# Reading a Nanobody Interface on a Bacterial Lipoyl Domain

One lysine sets this site apart: the residue that, in lipoyl domains, carries the lipoic acid cofactor. The target is the lipoyl-binding domain of the dihydrolipoyllysine-residue succinyltransferase component of the 2-oxoglutarate dehydrogenase complex from Rickettsia felis. The binder is a nanobody, a single antibody domain. Both chains are numbered sequentially as shown, so the binder's numbers follow no antibody scheme.

Target sequence: SVKIIVPSLGESVTEATIAKWYKKEGDPVKTDELLLEIETEKVTLEVNAPCDGTIGKISKTDGANVAVGEEIGEIN

Starting design: QVQLQESGGGLVQAGGSLRLSCVASGRSLEDDVWVWFRQAPGKERKFVAAIDYRIKFYAESVKGRFTISRDNAKNTVHLQMNSLKPEDTAVYYCHSQDIETEEDYWGKGTQVTVSS

The predicted pose of the binder on its target:
Amino acid sequence: SVKIIVPSLGESVTEATIAKWYKKEGDPVKTDELLLEIETEKVTLEVNAPCDGTIGKISKTDGANVAVGEEIGEIN
Amino acid sequence: QVQLQESGGGLVQAGGSLRLSCVASGRSLEDDVWVWFRQAPGKERKFVAAIDYRIKFYAESVKGRFTISRDNAKNTVHLQMNSLKPEDTAVYYCHSQDIETEEDYWGKGTQVTVSS
Repeated sequence: SVKIIVPSLGESVTEATIAKWYKKEGDPVKTDELLLEIETEKVTLEVNAPCDGTIGKISKTDGANVAVGEEIGEIN
Repeated sequence: QVQLQESGGGLVQAGGSLRLSCVASGRSLEDDVWVWFRQAPGKERKFVAAIDYRIKFYAESVKGRFTISRDNAKNTVHLQMNSLKPEDTAVYYCHSQDIETEEDYWGKGTQVTVSS
């Protein structure tokens, strides 16, 4: 499986919020398909699928606070 | 020691395209998270796009216009910038972070100027 990890978001940004998942566990996905949005005070970013696959476990759901480097979901 | 070098910046008219590259030396960075940031005059550096393995992250302001990709054989990350707008004018910085050790590296930046 491929883990989705929160990337570096800026020198002063250490955490973010899951704004919205567009997929549920078990959903099929295609390469570059929009999976979720993550939000900070400075930026809203979109996370795209790395490959064709299936959404695995979603570790952090809508509204959750997440840190840079934290796993938030996976693709099988 | 790791060194990052950006290239591909320049002057372009609105609606145009540029392709930035960031080449790393010192060690393979295929396991690192690569990030492009940009900094307009008088502003903070802002996130543009990132790639972790093959998972791509885009700021909402560039989604659909910019594409990040990497070539691990050349230890290089690219940022394809299409449909450029004057507000995309900035110095673009390449950044890499080793998630395990938390070591990070910055390039010196490459200027992108989009004229109307």

The lysine is the target's K42, and in the starting model the binder's framework residue E44 formed a salt bridge with it. Two more charge pairs joined binder K56 to target D32 and binder K63 to target E46. Between them lay a greasy surface. Binder V33, A50 and F57 met target P7, F37 and F47 covered L9, and I55 reached V2, I4 and P50. Binder K56, Y58 and E60 also paired backbone to backbone with target N48, E46 and T44. CDR3, the third binding loop, contributed little.

All the structures and all the changes in binding described here were computed, and none was checked by measurement.

## Trial 1: D52H + Q97F + E102R

These substitutions, one in CDR2 and two in CDR3, were together predicted to be advantageous, and the variant became the working design. Before, D52 and Q97 made only glancing contact with target I5 and S8, and E102 had no lasting partner. Afterward H52 rested against I5, F97 covered S8 and V68, and the R102 side chain hydrogen-bonded to the backbone of V68. Binder I99, unchanged, also settled on I5. A likely reason is that an aromatic ring at 97 suits a partly greasy surface better than a polar glutamine, though the trial cannot divide the credit.

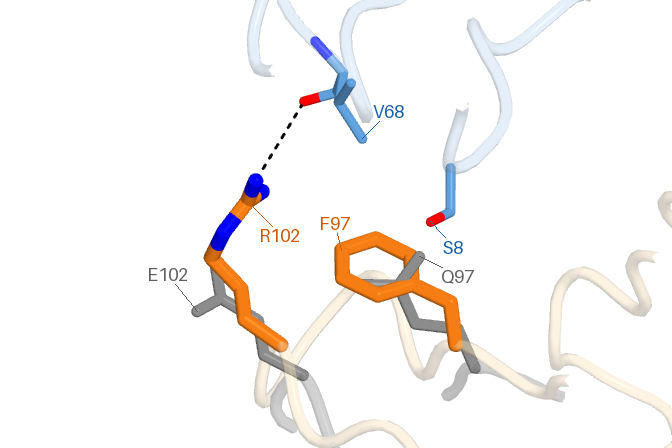
Close-up of Q97F and E102R near target S8 and V68, with the old side chains gray, the new ones orange and the target's residues blue. Here and below, any dashes link polar atoms that lie close in one sampled model; a bond that most other predictions lack is treated as absent in the text.

## Trial 2: A59Q + H95F + I99R

With this trio the modelled interaction got weaker, so the working design stayed as it was. Q59, at the end of CDR2, gained a contact with target V43, F95 in CDR3 covered S8, and R99 still lay against I5. The losses were nearby: F97 came away from S8 and V68, and R102 lost its hydrogen bond to the V68 backbone. Perhaps the bulky new ring at 95 displaced F97 from S8, but the three changes were not separated.

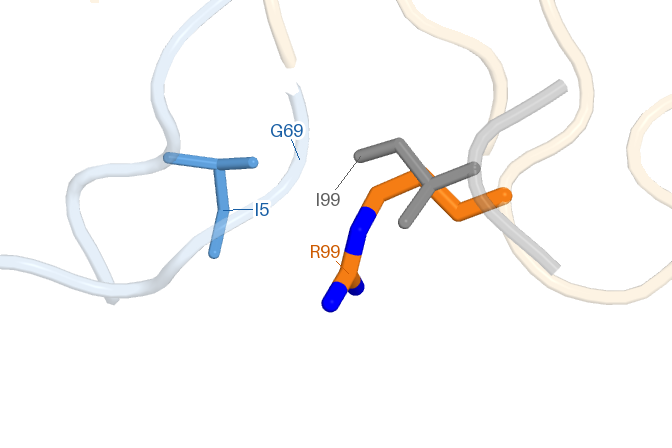
Close-up of I99R, with target I5 and G69 drawn.

## Trial 3: V35Y

This single CDR1 substitution was predicted to be severely damaging, and the working design was kept. V35 had only brushed target S8. With tyrosine there, the model no longer settled on a dependable placement, so no new contacts can be read. Tyrosine is much larger than valine and may simply have been too big for the space.

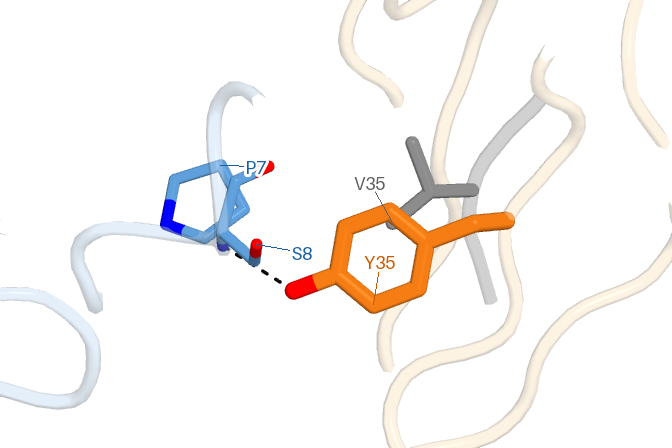
Close-up of V35Y, with target P7 and S8 drawn.

## Trial 4: R54F + K56Y + A59F

Predicted affinity fell sharply with these three CDR2 substitutions, and the working design did not change. Beforehand, R54 lay on target P50, K56 paired with N48 through the backbone, and A59 lightly touched V43, T44 and L45. The variant gave no reliable arrangement to compare. Three large aromatic rings in one short stretch may have been hard to accommodate, but which one mattered most is unknown.

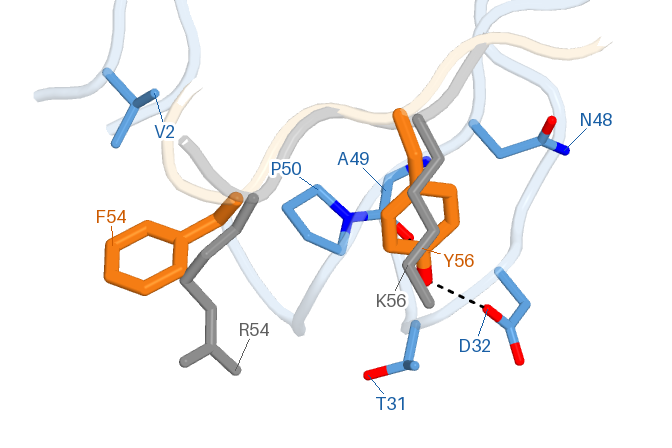
Close-up of K56Y and R54F, with target V2, T31, D32, N48, A49 and P50 drawn.

## Trial 5: R54Y + F57A

The pair was expected to be a weaker binder than the working design, which was retained. Y54 did well locally: it kept P50, added V47 and N48, and formed backbone hydrogen bonds with N48. At 57, however, phenylalanine had covered target I4, P7 and V47, while alanine only grazed L9, T44 and L45. The whole binder also shifted its pose. Alanine's small side chain probably could not fill the space the ring had occupied, though the effect of R54Y remains mixed in.

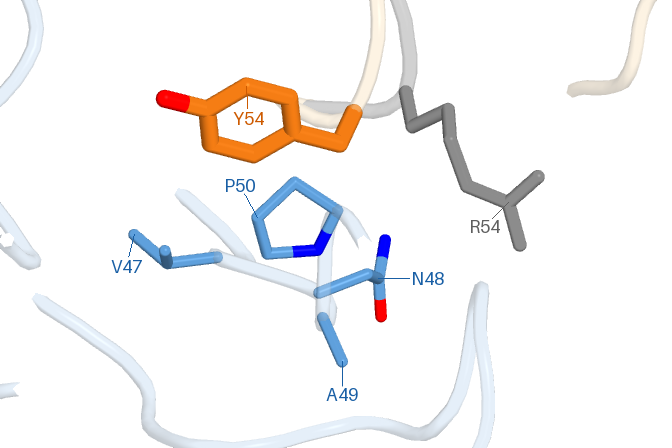
Close-up of R54Y, with the old binder laid onto the new pose and target V47, N48, A49 and P50 drawn.

## Trial 6: R54N

Predicted affinity rose by a large margin with this one CDR2 substitution, and the variant became the working design. The contact list hardly explains it, since arginine and asparagine both rested on target P50. One possible reason is that the arginine's long, charged side chain had no opposite charge to meet there, whereas asparagine is short and neutral.

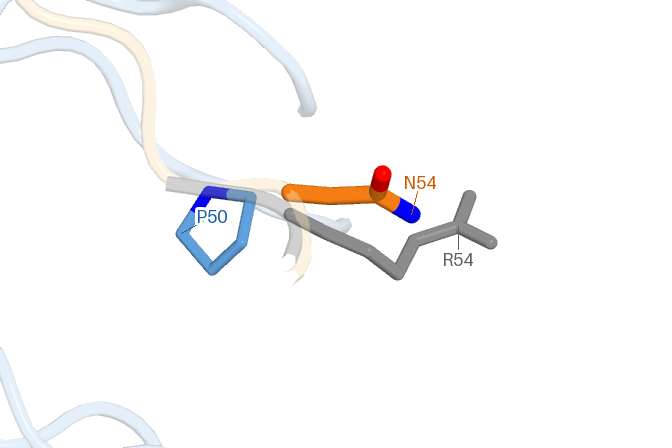
Close-up of R54N beside target P50.

## Trial 7: F97V

This CDR3 substitution was predicted to be tolerated, with binding essentially level, and the working design was left alone. F97 had been lying on target V68; the smaller V97 lost that and only skimmed S8. The ring's contact therefore seems to have been worth little by itself in this setting, despite its arrival in a favorable combination.

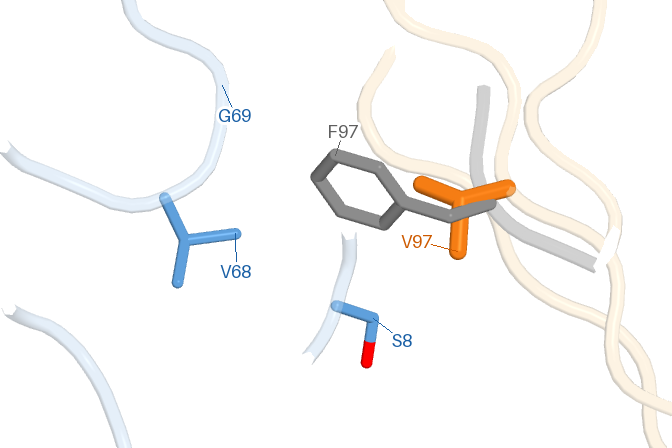
Close-up of F97V, with target S8, V68 and G69 drawn.

## Trial 8: N54I + I55M + R102L

Together these were expected to give a much weaker binder, so the working design stood. I54 kept P50 and added target V2, and M55 held the same V2, I4 and P50 surface as the isoleucine before it. The losses lay elsewhere. L102 could not replace the arginine's hydrogen bond to the V68 backbone, because its side chain has no polar group. K56, though unchanged, lost both its salt bridge with D32 and its backbone pairing with N48. Extra greasy contact evidently did not make up for these losses in the model.

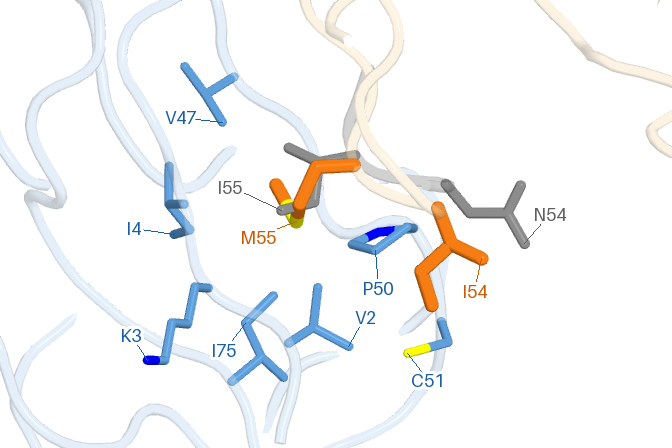
Close-up of I55M and N54I, with target V2, K3, I4, V47, P50, C51 and I75 drawn.

## Trial 9: F57K + Y58Q + I99H

The modelled interaction got far weaker with this set, and the working design was unchanged. F57 had covered target P7 and V47, Y58 had paired with the E46 backbone and lain on N48, and I99 had rested on I5. None of these contacts could be traced in the variant, whose placement was unreliable. A charged lysine is a poor substitute for a ring on a greasy surface, which may be part of the reason.

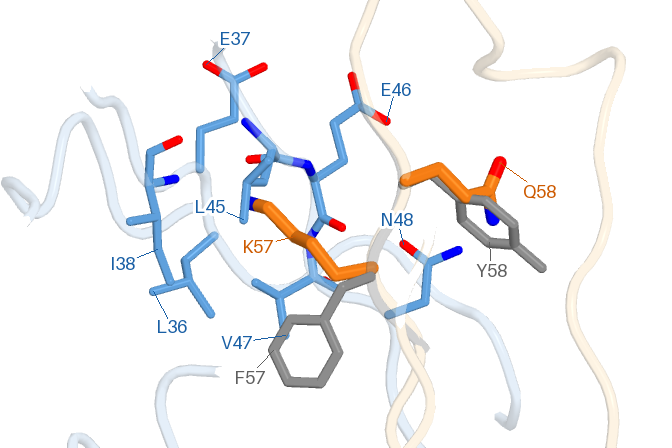
Close-up of F57K and Y58Q, with the variant laid onto the earlier design's pose and target L36, E37, I38, L45, E46, V47 and N48 drawn.

## Trial 10: A50Q + Y58H + I99L

This combination was predicted to be highly damaging, and the working design carried on. A50 is a small CDR2 residue set against target P7, close to where Y58 met E46 and N48. Again the model found no trustworthy pose. Glutamine is longer and more polar than alanine, so it may have disturbed the P7 contact, but Y58H and I99L could also have contributed.

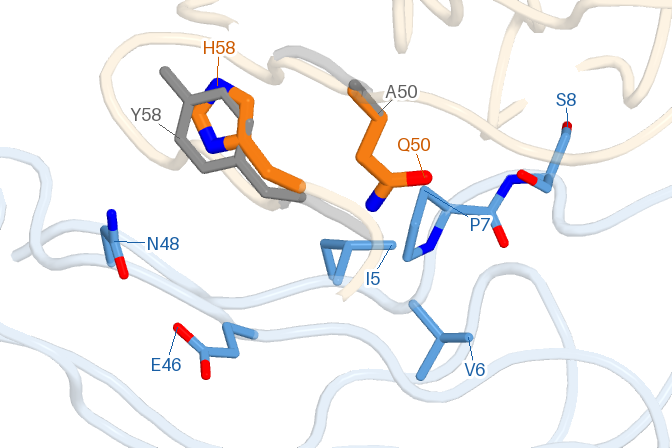
Close-up of A50Q and Y58H, with the variant laid onto the earlier design's pose and target I5, V6, P7, S8, E46 and N48 drawn.

## Trial 11: F57L

Predicted affinity decreased greatly with this lone CDR2 substitution, so the working design remained. It is an informative test because leucine is also greasy. Even so, the phenylalanine's contacts with target P7 and V47 gave way to a model with no dependable placement. Hydrophobicity alone was apparently not enough at 57; the larger, flat aromatic ring seems to matter.

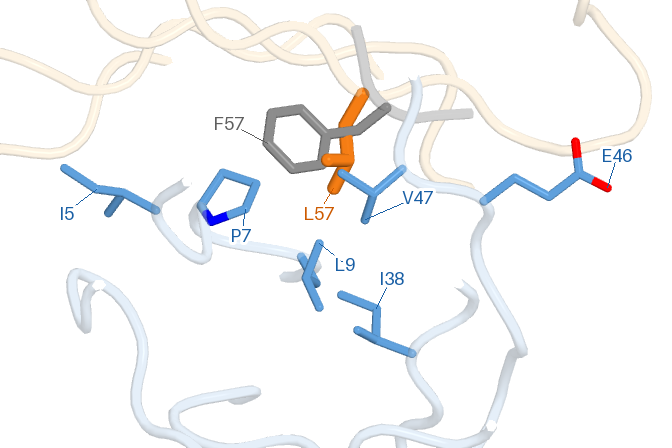
Close-up of F57L, with target I5, P7, L9, I38, E46 and V47 drawn.

## Trial 12: F57M + H95Y + F97V

The three substitutions were expected to produce a far weaker binder, and the working design was not replaced. M57 kept P7 but exchanged V47 for V68, Y95 landed on T14, away from the usual site, and V97 barely reached A67. Methionine is greasy but not aromatic, so losing the ring at 57 may again have hurt. The other changes cannot be excluded.

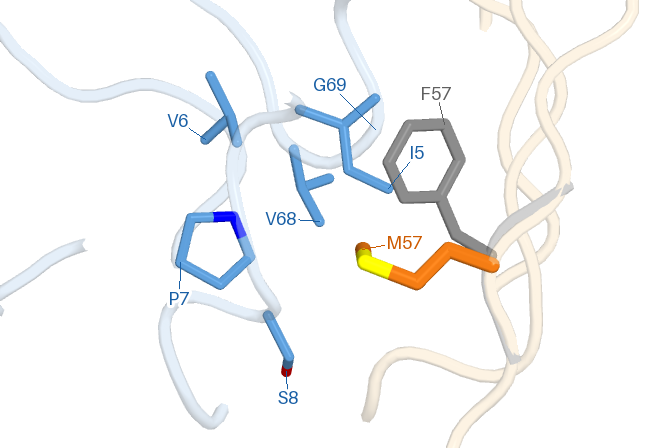
Close-up of F57M, with the old binder laid onto the new pose and target I5, V6, P7, S8, V68 and G69 drawn.

## Trial 13: V33I + I99P

As a pair, these were predicted to be advantageous, and the variant became the working design. In CDR1, V33 had touched target P7; the slightly larger I33 kept P7 and added I5. In CDR3, I99 had rested on I5, while P99 only brushed it. Isoleucine's extra bulk may have taken over the greasy contact at I5, but the benefit belongs to the pair.

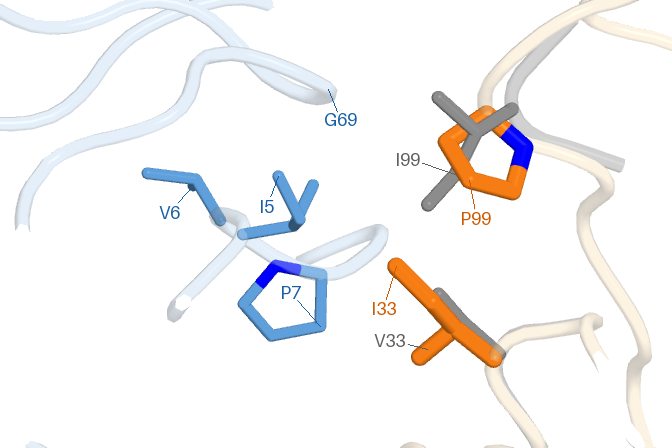
Close-up of V33I and I99P, with target I5, V6, P7 and G69 drawn.

## Trial 14: K56V + A59F

The modelled interaction became much weaker, so the working design was kept. V56 preserved the backbone pairing with target N48 and also lay against it, and F59 gained V43. What disappeared was the salt bridge between K56 and D32. Valine carries no charge to answer the aspartate, a plausible cause, although F59 arrived at the same time.

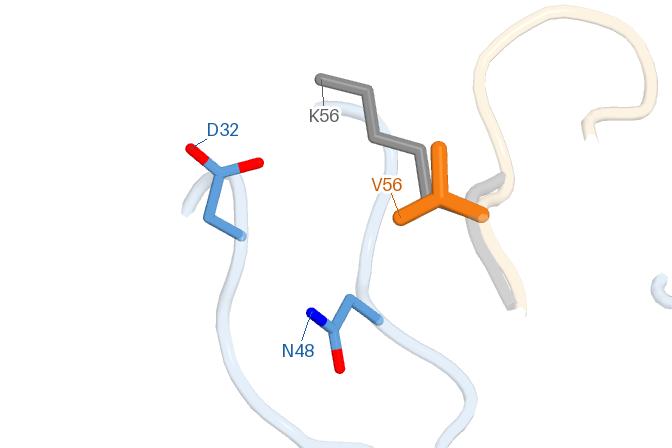
Close-up of K56V, with target D32 and N48 drawn.

## Trial 15: K56S + F97Y

Predicted affinity fell, and the working design held its place. S56 retained the backbone pairing with N48 and added another hydrogen bond to that residue, while Y97 stayed on V68 as F97 had. The salt bridge to D32 was gone. Serine is neutral, so the lost charge pair probably outweighed the added hydrogen bond.

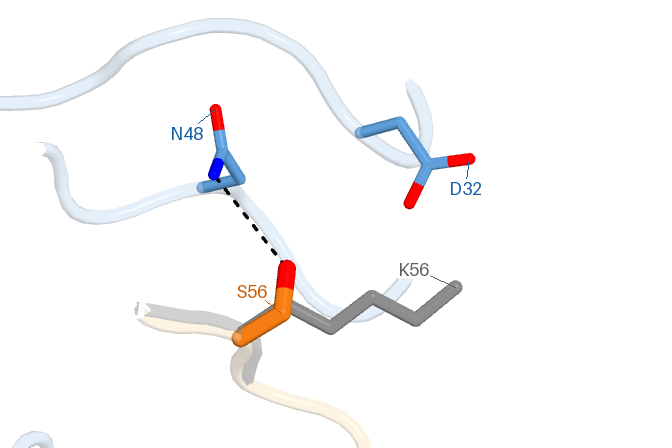
Close-up of K56S, with target D32 and N48 drawn.

## Trial 16: K56S + H95L

This pair was predicted to be strongly damaging, leaving the working design in place. S56 again kept its backbone pairing but lost D32, this time without the additional hydrogen bond. L95 grazed S8 much as H95 had. Nearby, F97 gained S8 as framework residue F37 lost it. The missing charge pair may again be part of the cause; the share due to H95L is unclear.

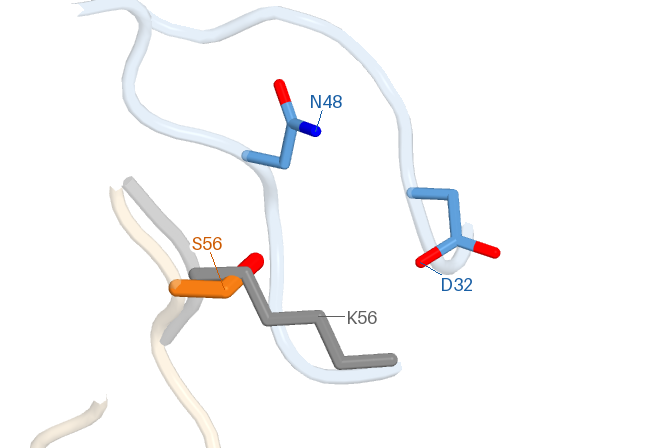
Close-up of K56S in the variant with H95L, with target D32 and N48 drawn.

## Trial 17: V35M + A50M + A59V

The set was expected to be a far weaker binder, and the working design stayed. V35 had skimmed S8, A50 had sat against P7, and A59 had lightly touched V43, T44 and L45. The variant had no reliable pose. Each new side chain was larger than the old one, so crowding is a reasonable guess, without singling out a position.

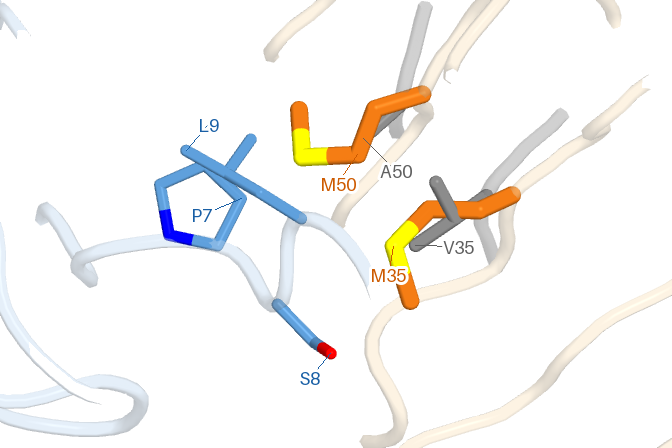
Close-up of V35M and A50M, with target P7, S8 and L9 drawn.

## The final design

The best design overall was the one from trial 13. It differs from the start by V33I, D52H, R54N, Q97F, I99P and E102R, and it is predicted to bind much more strongly.

Final design: QVQLQESGGGLVQAGGSLRLSCVASGRSLEDDIWVWFRQAPGKERKFVAAIHYNIKFYAESVKGRFTISRDNAKNTVHLQMNSLKPEDTAVYYCHSFDPETREDYWGKGTQVTVSS

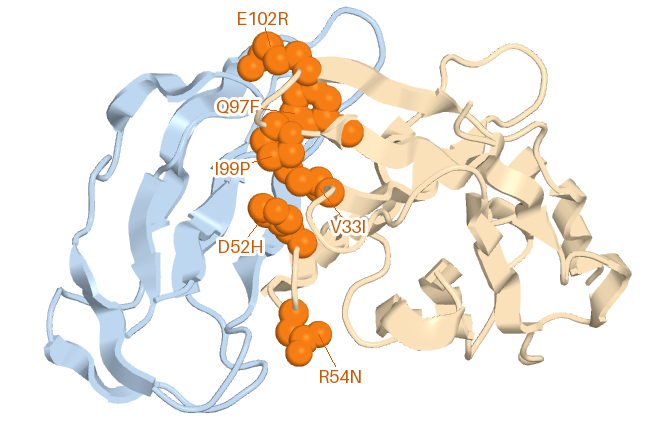
The whole final complex, with the target pale blue, the binder pale orange and the side chains that differ from the start shown as orange spheres.

## What this target wants from a binder

The predictions favor a greasy center framed by charge pairs. At binder position 57 they favor phenylalanine over P7, L45 and V47: leucine failed alone, and alanine, lysine and methionine failed in company. Isoleucine at 33, touching I5 and P7, looks promising, but was tested only with I99P.

At 56 they favor lysine, which joins a salt bridge to D32 with backbone pairing to N48. Every variant that replaced it fared worse, always with other changes present. E44 against K42 and K63 against E46 complete the charge pattern, though neither was varied.

At 54 the clearest gain came from asparagine beside P50, while larger aromatic or greasy replacements appeared only in losing combinations. Arginine at 102 can hydrogen-bond to the V68 backbone and seems worth keeping, with its own share unproven. Position 97 looks forgiving, since valine did about as well as phenylalanine.

The predictions advise against bulk at 35, where tyrosine failed alone, and urge caution about enlarging A50 or A59, which was tried only in losing combinations. A new contact is not a gain if it costs the ring at 57 or the charge pair at 56.